Client: The target is an ASCH domain-containing protein from Actinomycetes.

Target sequence: MTFDSQKPPQSAVRVMHLRRPYLDLVASGAKTVEVRVTYPNRRDLAPGQLIRFQAEGAHVLTRVTRVSRYASFEEMLDHEDVAAISGVPESREELLTAIRSIYDETKESLGVITLEVHVVTSES

Starting nanobody: QVQLVESGGGLVQVGGSLRLSCVVSGSVFRGSVPGWYRQAPGKRREMVADINPLGIAYYAGSVKGRFTISRDNAKKTSYLQMNNVKPEDTGVYYCRLGFFRDMWGQGTQVTVSS

Structure prediction before any mutation:
């Protein structure tokens, strides 16, 4: 049995926003890893946490199965499956090049957090 | 460096068709979300279409059924097929590439004339 039949103990369903095209990747199971910058309010994320990913007109409830923290996007990509992040196979080398061209060093210096998630099927 | 180059804009008569292209260089494409936005004079830039890595397309209500977005991953190119165009479709059309953050092209003018 792979579903959560109870409300979270702390009632702490954390909301995170995704644009609809990425939310649908999470909902289908193609995207299982979400990447974020480690702002202070994300430091307490832990396995078992419920996260509702939300877009205009849609949402999907997930449970965190793994939290990993990295000093950089480069380090993160050494340890993460790119297909789990983007929802499809992707060149690791091209992804690194794109990330280096997109993010400035100031935001990367906050650190990178990855959340492995799976869609929760409620039973109630 | 990441570059997004739009082409295919121009004049088109009401009820006509036009195809826009956006070629991406210097970035991943397969795992990205290409899109098209437009801006009419004096108006905010608005979403027209997005297409995700699985090929699922999303449209503004005003263009649904008339416009089609598609992608060619081998050419790192997205297309916007505009059919049955209306005067309100006039504006500057911007290619967008959604990956970690949004990247934008310079825009191409589409003008619908009667």
């Amino acid at each position: 049995m792979t579903f959560d039949s109870q409300k979270p103990p702390q009632s702490a369903v954390r909301v995170m926003h995704l644009r609809r095209p990425y939310l649908d990747l999470v909902a289908s199971g193609a995207k299982t890893v979400e990447v974020r910058v480690t702002y202070p309010n994300r430091r307490d994320l832990a396995p078992g946490q419920l996260i509702r990913f939300q877009a205009e007109g849609a949402h999907v409830l997930t449970r965190v199965t793994r939290v990993s923290r990295y000093a950089s996007f480069e380090e993160m990509l050494d340890h993460e499956d790119v297909a789990a992040i983007s929802g499809v196979p992707e060149s690791r080398e091209e992804l690194l090049t794109a990330i280096r061209s997109i993010y400035d060093e100031t935001k990367e210096s906050l650190g990178v957090i990855t959340l492995e998630v799976h869609v929760v099927t409620s039973e109630s | 460096q990441v570059q997004l180059v739009e082409s295919g804009g121009g004049l088109v008569q009401v009820g006509g068709s036009l195809r826009l292209s956006c070629v991406v260089s210097g970035s991943v494409f397969r795992g990205s979300v290409p899109g098209w936005y437009r801006q009419a004079p004096g108006k905010r830039r608005e979403m027209v279409a997005d297409i995700n890595p699985l090929g699922i397309a999303y449209y503004a209500g005003s263009v649904k059924g008339r416009f089609t977005i598609s992608r060619d991953n081998a050419k790192k190119t997205s297309y916007l097929q505009m059919n049955n165009v209306k005067p309100e479709d006039t504006g500057v059309y911007y290619c967008r590439l959604g990956f970690f953050r949004d990247m934008w092209g310079q825009g191409t003018q589409v003008t619908v004339s009667s």

Consultant: Every effect on binding here is inferred from computed models of the complex, and neither structures nor outcomes are measured.

Client: Numbering each chain sequentially, what does Y58H do in the nanobody's CDR2?

Consultant: It is predicted to bind far worse than the starting design, our reference. Tyr58 lies against the target's Arg20, Pro21 and Asp24 and hydrogen-bonds to Asp24. With histidine, no reliable pose emerges. The smaller ring probably cannot both cover that patch and reach the aspartate.

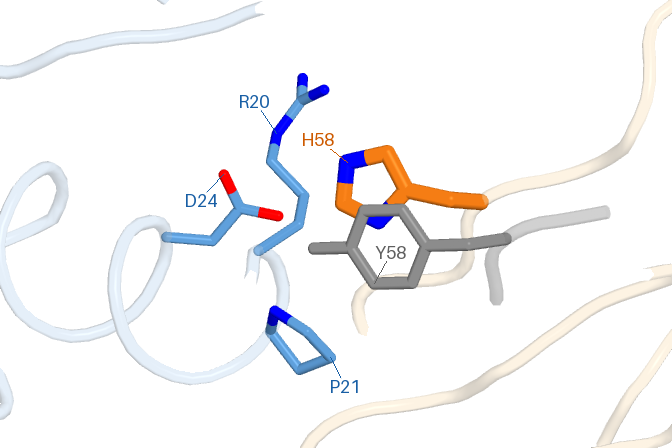
Y58H beside the target's Arg20, Pro21 and Asp24, with the old side chain gray, the new one orange and target residues blue. Dashes in these pictures mark polar contacts in a single prediction; the text follows the consensus of the predictions, so the two can differ.

Client: What about F29S+Y58T, in CDR1 and CDR2?

Consultant: Predicted affinity falls sharply. Ser29 hydrogen-bonds to the target's Glu90, which Phe29 only grazed, but Thr58 keeps just the Arg20 contact. The binder gains polar bonds at Arg30, Gly31 and Val33, while its Val28 leaves the target's Glu90, Glu94 and Leu95. The new bonds apparently cannot offset the losses.

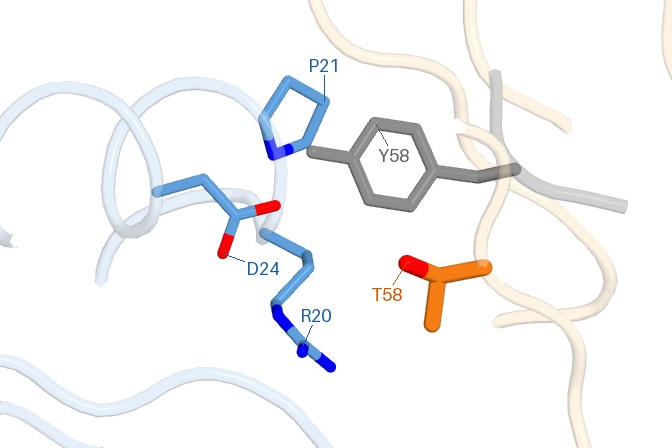
Y58T with the target's Arg20, Pro21 and Asp24.

Client: And G31S+Y58F?

Consultant: This mutant comes out far behind in the prediction, with no trustworthy pose. Phe58 lacks the hydroxyl that bonds to the target's Asp24. In CDR1, Gly31 bonds through its backbone to the target's Glu90, and serine may disfavor that loop shape. Either replacement could be responsible.

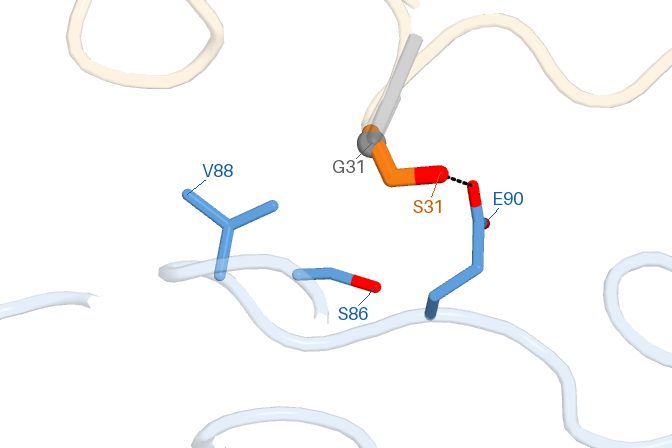
G31S near the target's Ser86, Val88 and Glu90.

Client: How does F29H+V33E fare, both in CDR1?

Consultant: It is expected to hurt badly, and the model finds no dependable placement. Phe29 has little direct contact to lose, but Val33 sits on the target's Pro21 and Tyr22. Burying a charge there could be costly, though the two replacements cannot be separated.

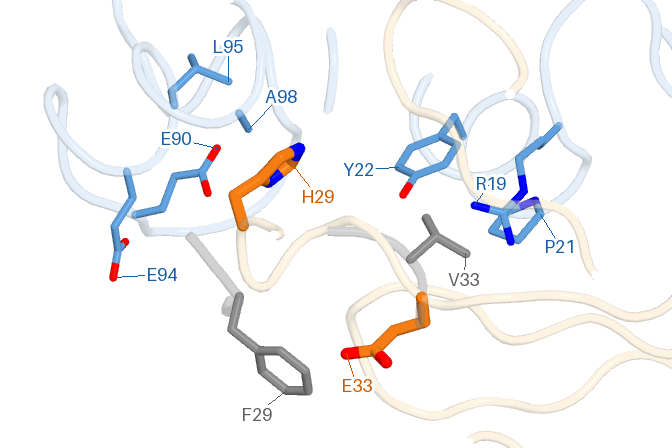
F29H+V33E with target residues including Pro21, Tyr22 and Glu90.

Client: What happens with P53Y+F99G?

Consultant: Binding is predicted to be much worse, and the pose becomes uncertain. Pro53 in CDR2 fits against the target's Leu25 and Val88, where tyrosine may be too bulky. Glycine removes the CDR3 ring that meets the target's Leu95, so two hydrophobic contacts are disturbed together.

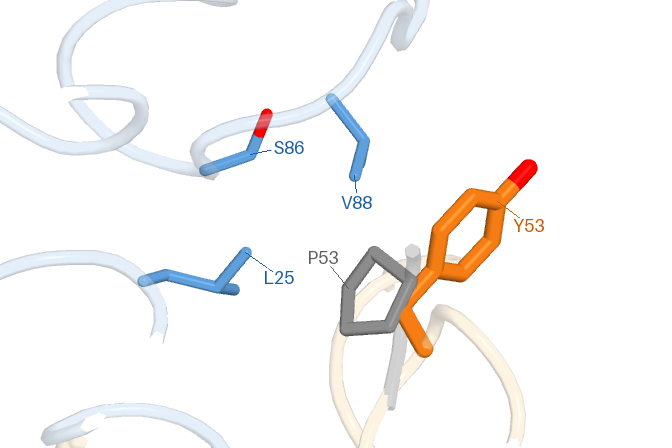
P53Y next to the target's Leu25, Ser86 and Val88.

Client: What does V33T+Y58E do?

Consultant: Predicted affinity drops steeply, with no convincing pose. Threonine keeps valine's shape but brings a hydroxyl to the target's Pro21 and Tyr22. Glu58 gives up the aromatic ring and could repel the target's Asp24. Neither effect is isolated.

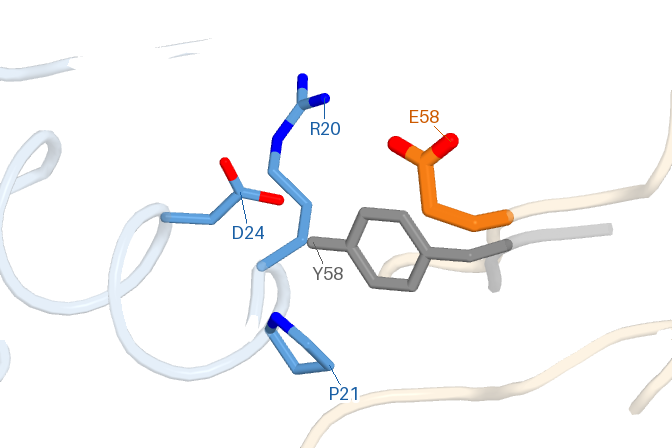
Y58E beside the target's Arg20, Pro21 and Asp24.

Client: And R30S+V33N, in CDR1?

Consultant: The prediction puts it far behind, without a settled pose. Serine may be too short to reach the target's Val88 as Arg30 does, and asparagine makes position 33 polar. That fits a preference for a nonpolar residue against the target's Pro21 and Tyr22, but does not prove one.

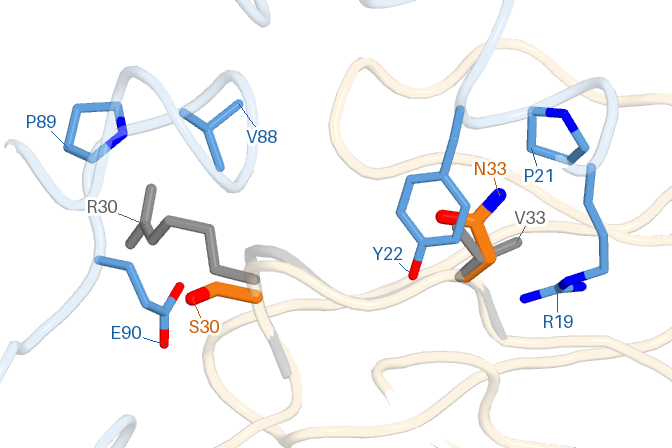
R30S+V33N laid onto the reference pose, near the target's Pro21, Tyr22 and Val88.

Client: What about D50I alone, in CDR2?

Consultant: It is expected to hurt greatly. Asp50 touches the target's Pro21, yet hydrophobic isoleucine yields no credible pose. That contact alone does not explain the result; losing a negative charge near the target's Arg19 may matter.

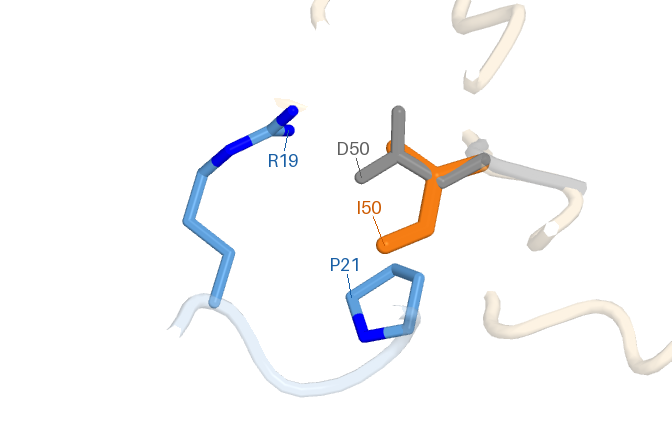
D50I laid onto the reference pose, by the target's Arg19 and Pro21.

Client: How does R30V+N52M compare?

Consultant: It is predicted to bind far worse, and cannot be placed reliably. Asn52 in CDR2 rests on the target's Pro21 and hydrogen-bonds to its backbone, a bond methionine's side chain cannot supply. Val30 also lacks arginine's reach and charge, so the cause may be shared.

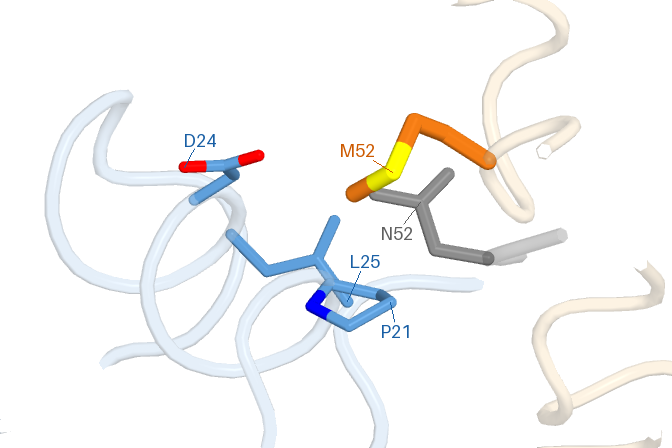
N52M with the target's Pro21, Asp24 and Leu25.

Client: What does S27D+F100K do, in CDR1 and CDR3?

Consultant: It comes out ahead in the prediction and becomes the reference. The pose shifts. Phe100 lay against the target's Val35, Leu95 and Ile99, whereas Lys100 contacts Ser101 and hydrogen-bonds to its backbone. Ser27 only brushed the target's Ala98, and Asp27 sits near its Glu93 and Glu94, where like charges should repel.

Meanwhile, the binder's Val28 trades the target's Glu90, Glu94 and Leu95 for Thr97, and its Arg30 gains contact with Glu90 and a salt bridge to Glu94. The gain may come from this rearrangement, and neither replacement can be credited alone.

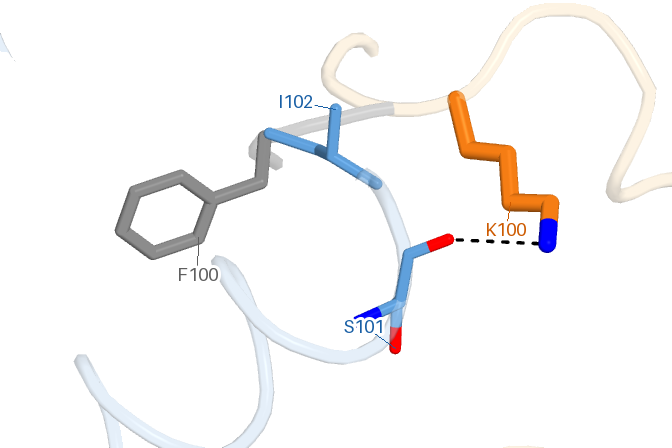
F100K near the target's Ser101 and Ile102, with the old binder laid onto the new pose.

Client: What about G98A, in CDR3?

Consultant: Predicted affinity falls far below the new reference. Gly98 makes backbone hydrogen bonds to the target's Arg19 and Tyr22, and alanine leaves no reliable pose. Even a methyl group may disturb this close approach or the loop's shape.

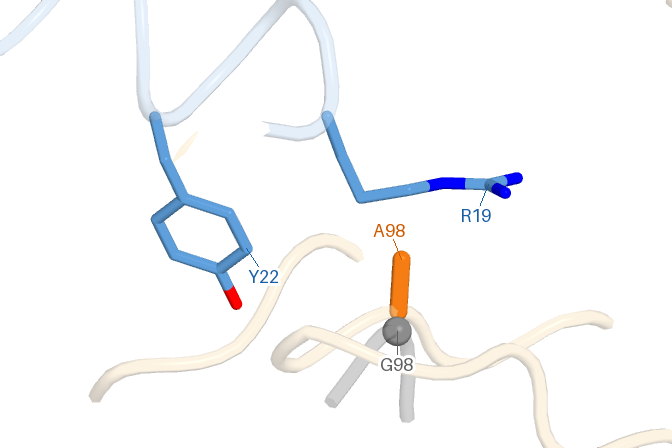
G98A beside the target's Arg19 and Tyr22.

Client: And D50W?

Consultant: This is expected to hurt severely. In the current reference, Asp50 forms a salt bridge with the target's Arg19. Tryptophan removes the charge and adds bulk, and no clear pose results. Together with isoleucine, it suggests that a hydrophobic residue cannot stand in for this acid.

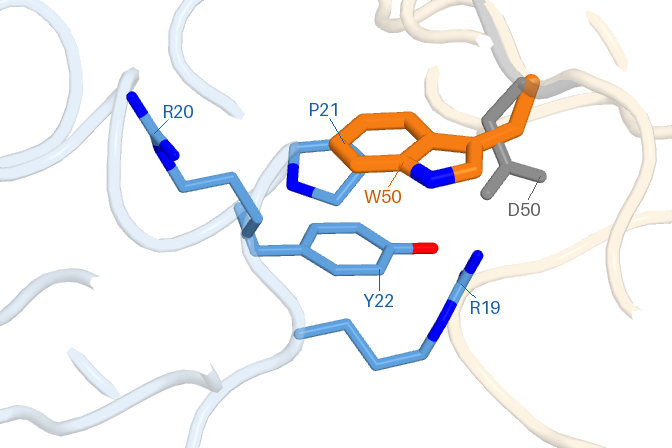
D50W laid onto the reference pose, near the target's Arg19, Arg20, Pro21 and Tyr22.

Client: What happens with K100S?

Consultant: It is predicted to bind better, so it becomes the reference, with Asp27 carried along. Ser100 only skims the target's Ser101, giving up lysine's packing and hydrogen bond there. The contacts do not explain the gain, but they suggest lysine's bond was dispensable.

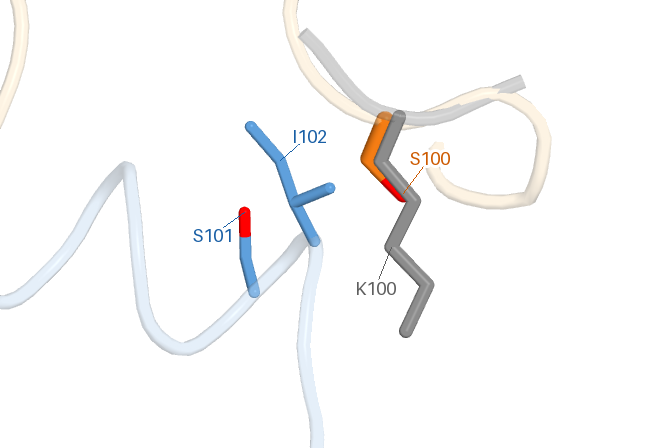
K100S next to the target's Ser101 and Ile102.

Client: How does D27S+F99W fare?

Consultant: It lands far behind in the prediction, with no dependable pose. Restoring Ser27 should ease repulsion from the target's Glu93 and Glu94. Phe99, however, now nestles against the target's Ala98, Ser101 and Ile102, with a backbone bond to Tyr22. Tryptophan may overfill that space, though the reversion could also contribute.

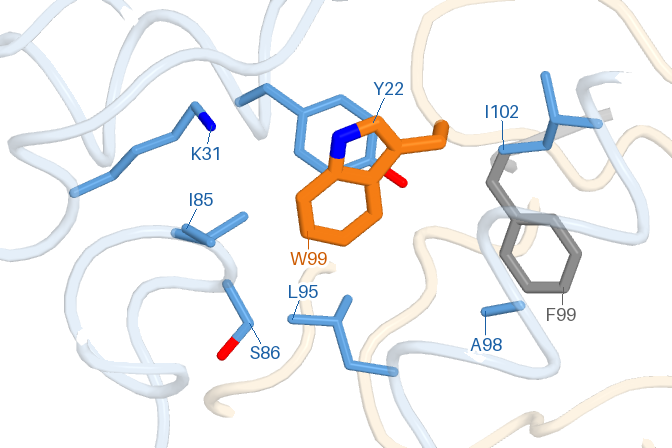
F99W among target residues including Tyr22, Ala98 and Ile102.

Client: What about N52F+G98A?

Consultant: Predicted affinity falls heavily, and the placement is uncertain. Phe52 cannot reproduce asparagine's hydrogen bond to the target's Pro21. G98A already had a large effect alone, so this mutant says little about position 52.

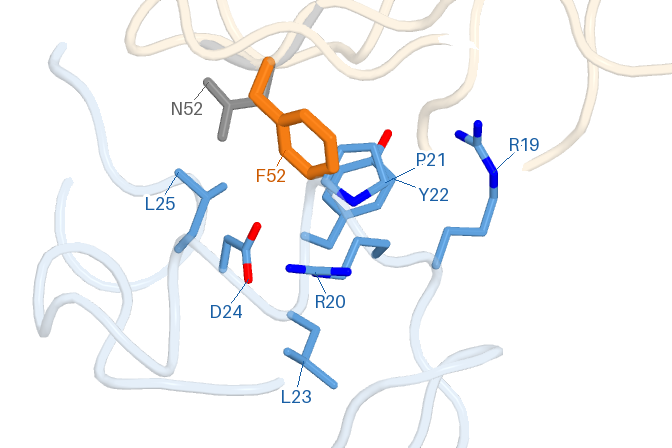
N52F laid onto the reference pose, near target residues including Pro21, Asp24 and Leu25.

Client: And R30Y+P53G?

Consultant: The pair is expected to hurt considerably, and gives no firm pose. Arg30 now lies along the target's Glu90 and Glu94, holding Glu94 by a salt bridge and a backbone hydrogen bond. Tyrosine cannot form that bridge, while Gly53 removes the ring that meets the target's Leu25 and Val88. Both losses could matter.

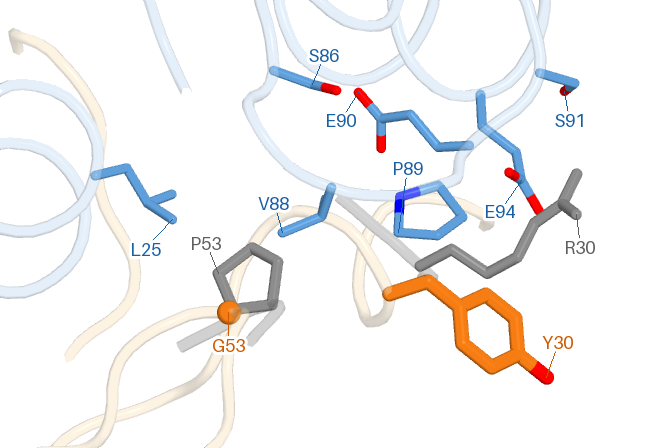
R30Y+P53G with target residues including Leu25, Val88, Glu90 and Glu94.

Client: What does R30S do by itself?

Consultant: It is predicted to bind much worse. Ser30 loses both bonds to the target's Glu94 and makes only glancing contact with Val88, Pro89, Glu90 and Glu94. The binder's Ser100 settles closer to the target's Ser101, apparently too little to compensate. This acidic patch seems to favor a long, positive side chain.

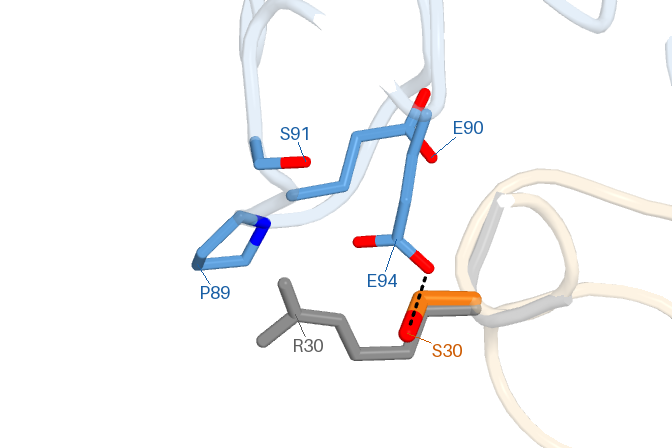
R30S near the target's Pro89, Glu90, Ser91 and Glu94.

Client: How about Y58R+F99W?

Consultant: The prediction places it far behind, with no reliable pose. Arg58 could in principle pair with the target's Asp24, but it lacks tyrosine's ring and brings positive charge toward the target's Arg20. Trp99 may again crowd the target's Ala98 and Ile102, and their shares are unresolved.

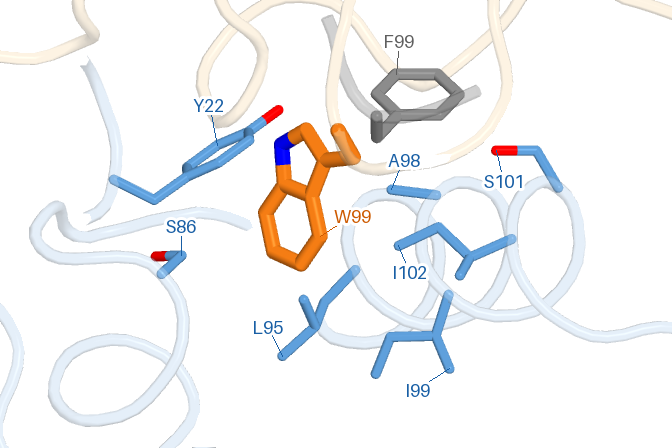
F99W among target residues including Tyr22, Ala98, Ser101 and Ile102.

Client: And G98M?

Consultant: Predicted affinity falls a long way. Met98 contacts the target's Arg19, Pro21 and Tyr22, keeping the backbone bond to Tyr22 but losing the one to Arg19. New links form at the binder's Gly31, Ser100 and Asp102, the last a salt bridge to Arg19.

However, the binder's Asp50 loses its own bridge to Arg19, its Arg30 loses the backbone bond to Glu94, and its Phe99 leaves Ile102. As with alanine, adding a side chain here seems to unsettle the surrounding fit.

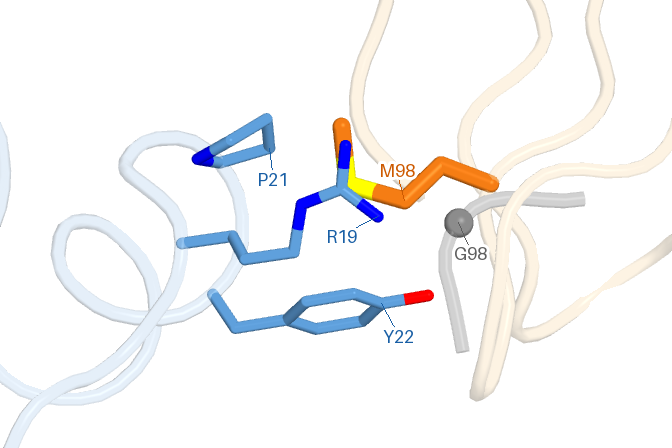
G98M against the target's Arg19, Pro21 and Tyr22.

Client: Which design is best overall?

Consultant: The one carrying S27D+F100S is predicted to bind better than the start, with moderate confidence in its modelled interface.

Its sequence: QVQLVESGGGLVQVGGSLRLSCVVSGDVFRGSVPGWYRQAPGKRREMVADINPLGIAYYAGSVKGRFTISRDNAKKTSYLQMNNVKPEDTGVYYCRLGFSRDMWGQGTQVTVSS

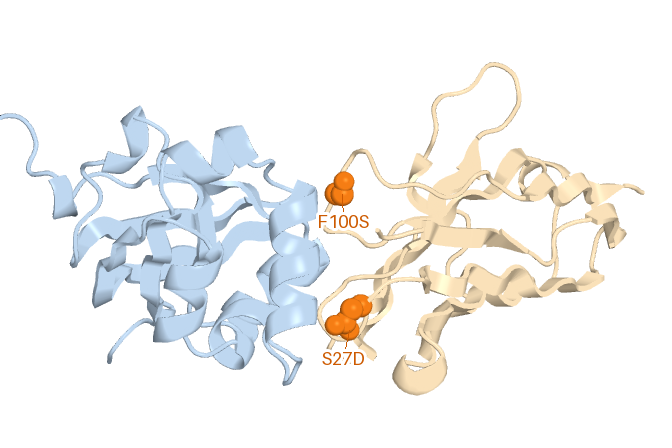
The whole final complex, with the target pale blue, the binder pale orange and side chains that differ from the start as orange spheres.

Client: What does this target want from a binder?

Consultant: The predictions favor keeping four binder residues, each supported by single replacements. Tyr58 offers a ring and a hydroxyl to the target's Arg20, Pro21 and Asp24. Acidic Asp50 pairs with Arg19, long, basic Arg30 pairs with Glu94, and Gly98 lets the backbone approach Arg19 and Tyr22.

Paired replacements suggest, less firmly, compact nonpolar residues at binder positions 33 and 53, a small hydrogen bonder at 52, glycine at 31 and phenylalanine at 99. Small, polar serine is favored over lysine at 100, while the contribution of Asp27 remains unresolved.

The models argue against a side chain at 98, hydrophobic residues at 50, a short neutral residue at 30, and probably extra bulk at 99. They also suggest avoiding new contacts that come at the expense of the network around the target's Arg19, Pro21, Tyr22 and Glu94.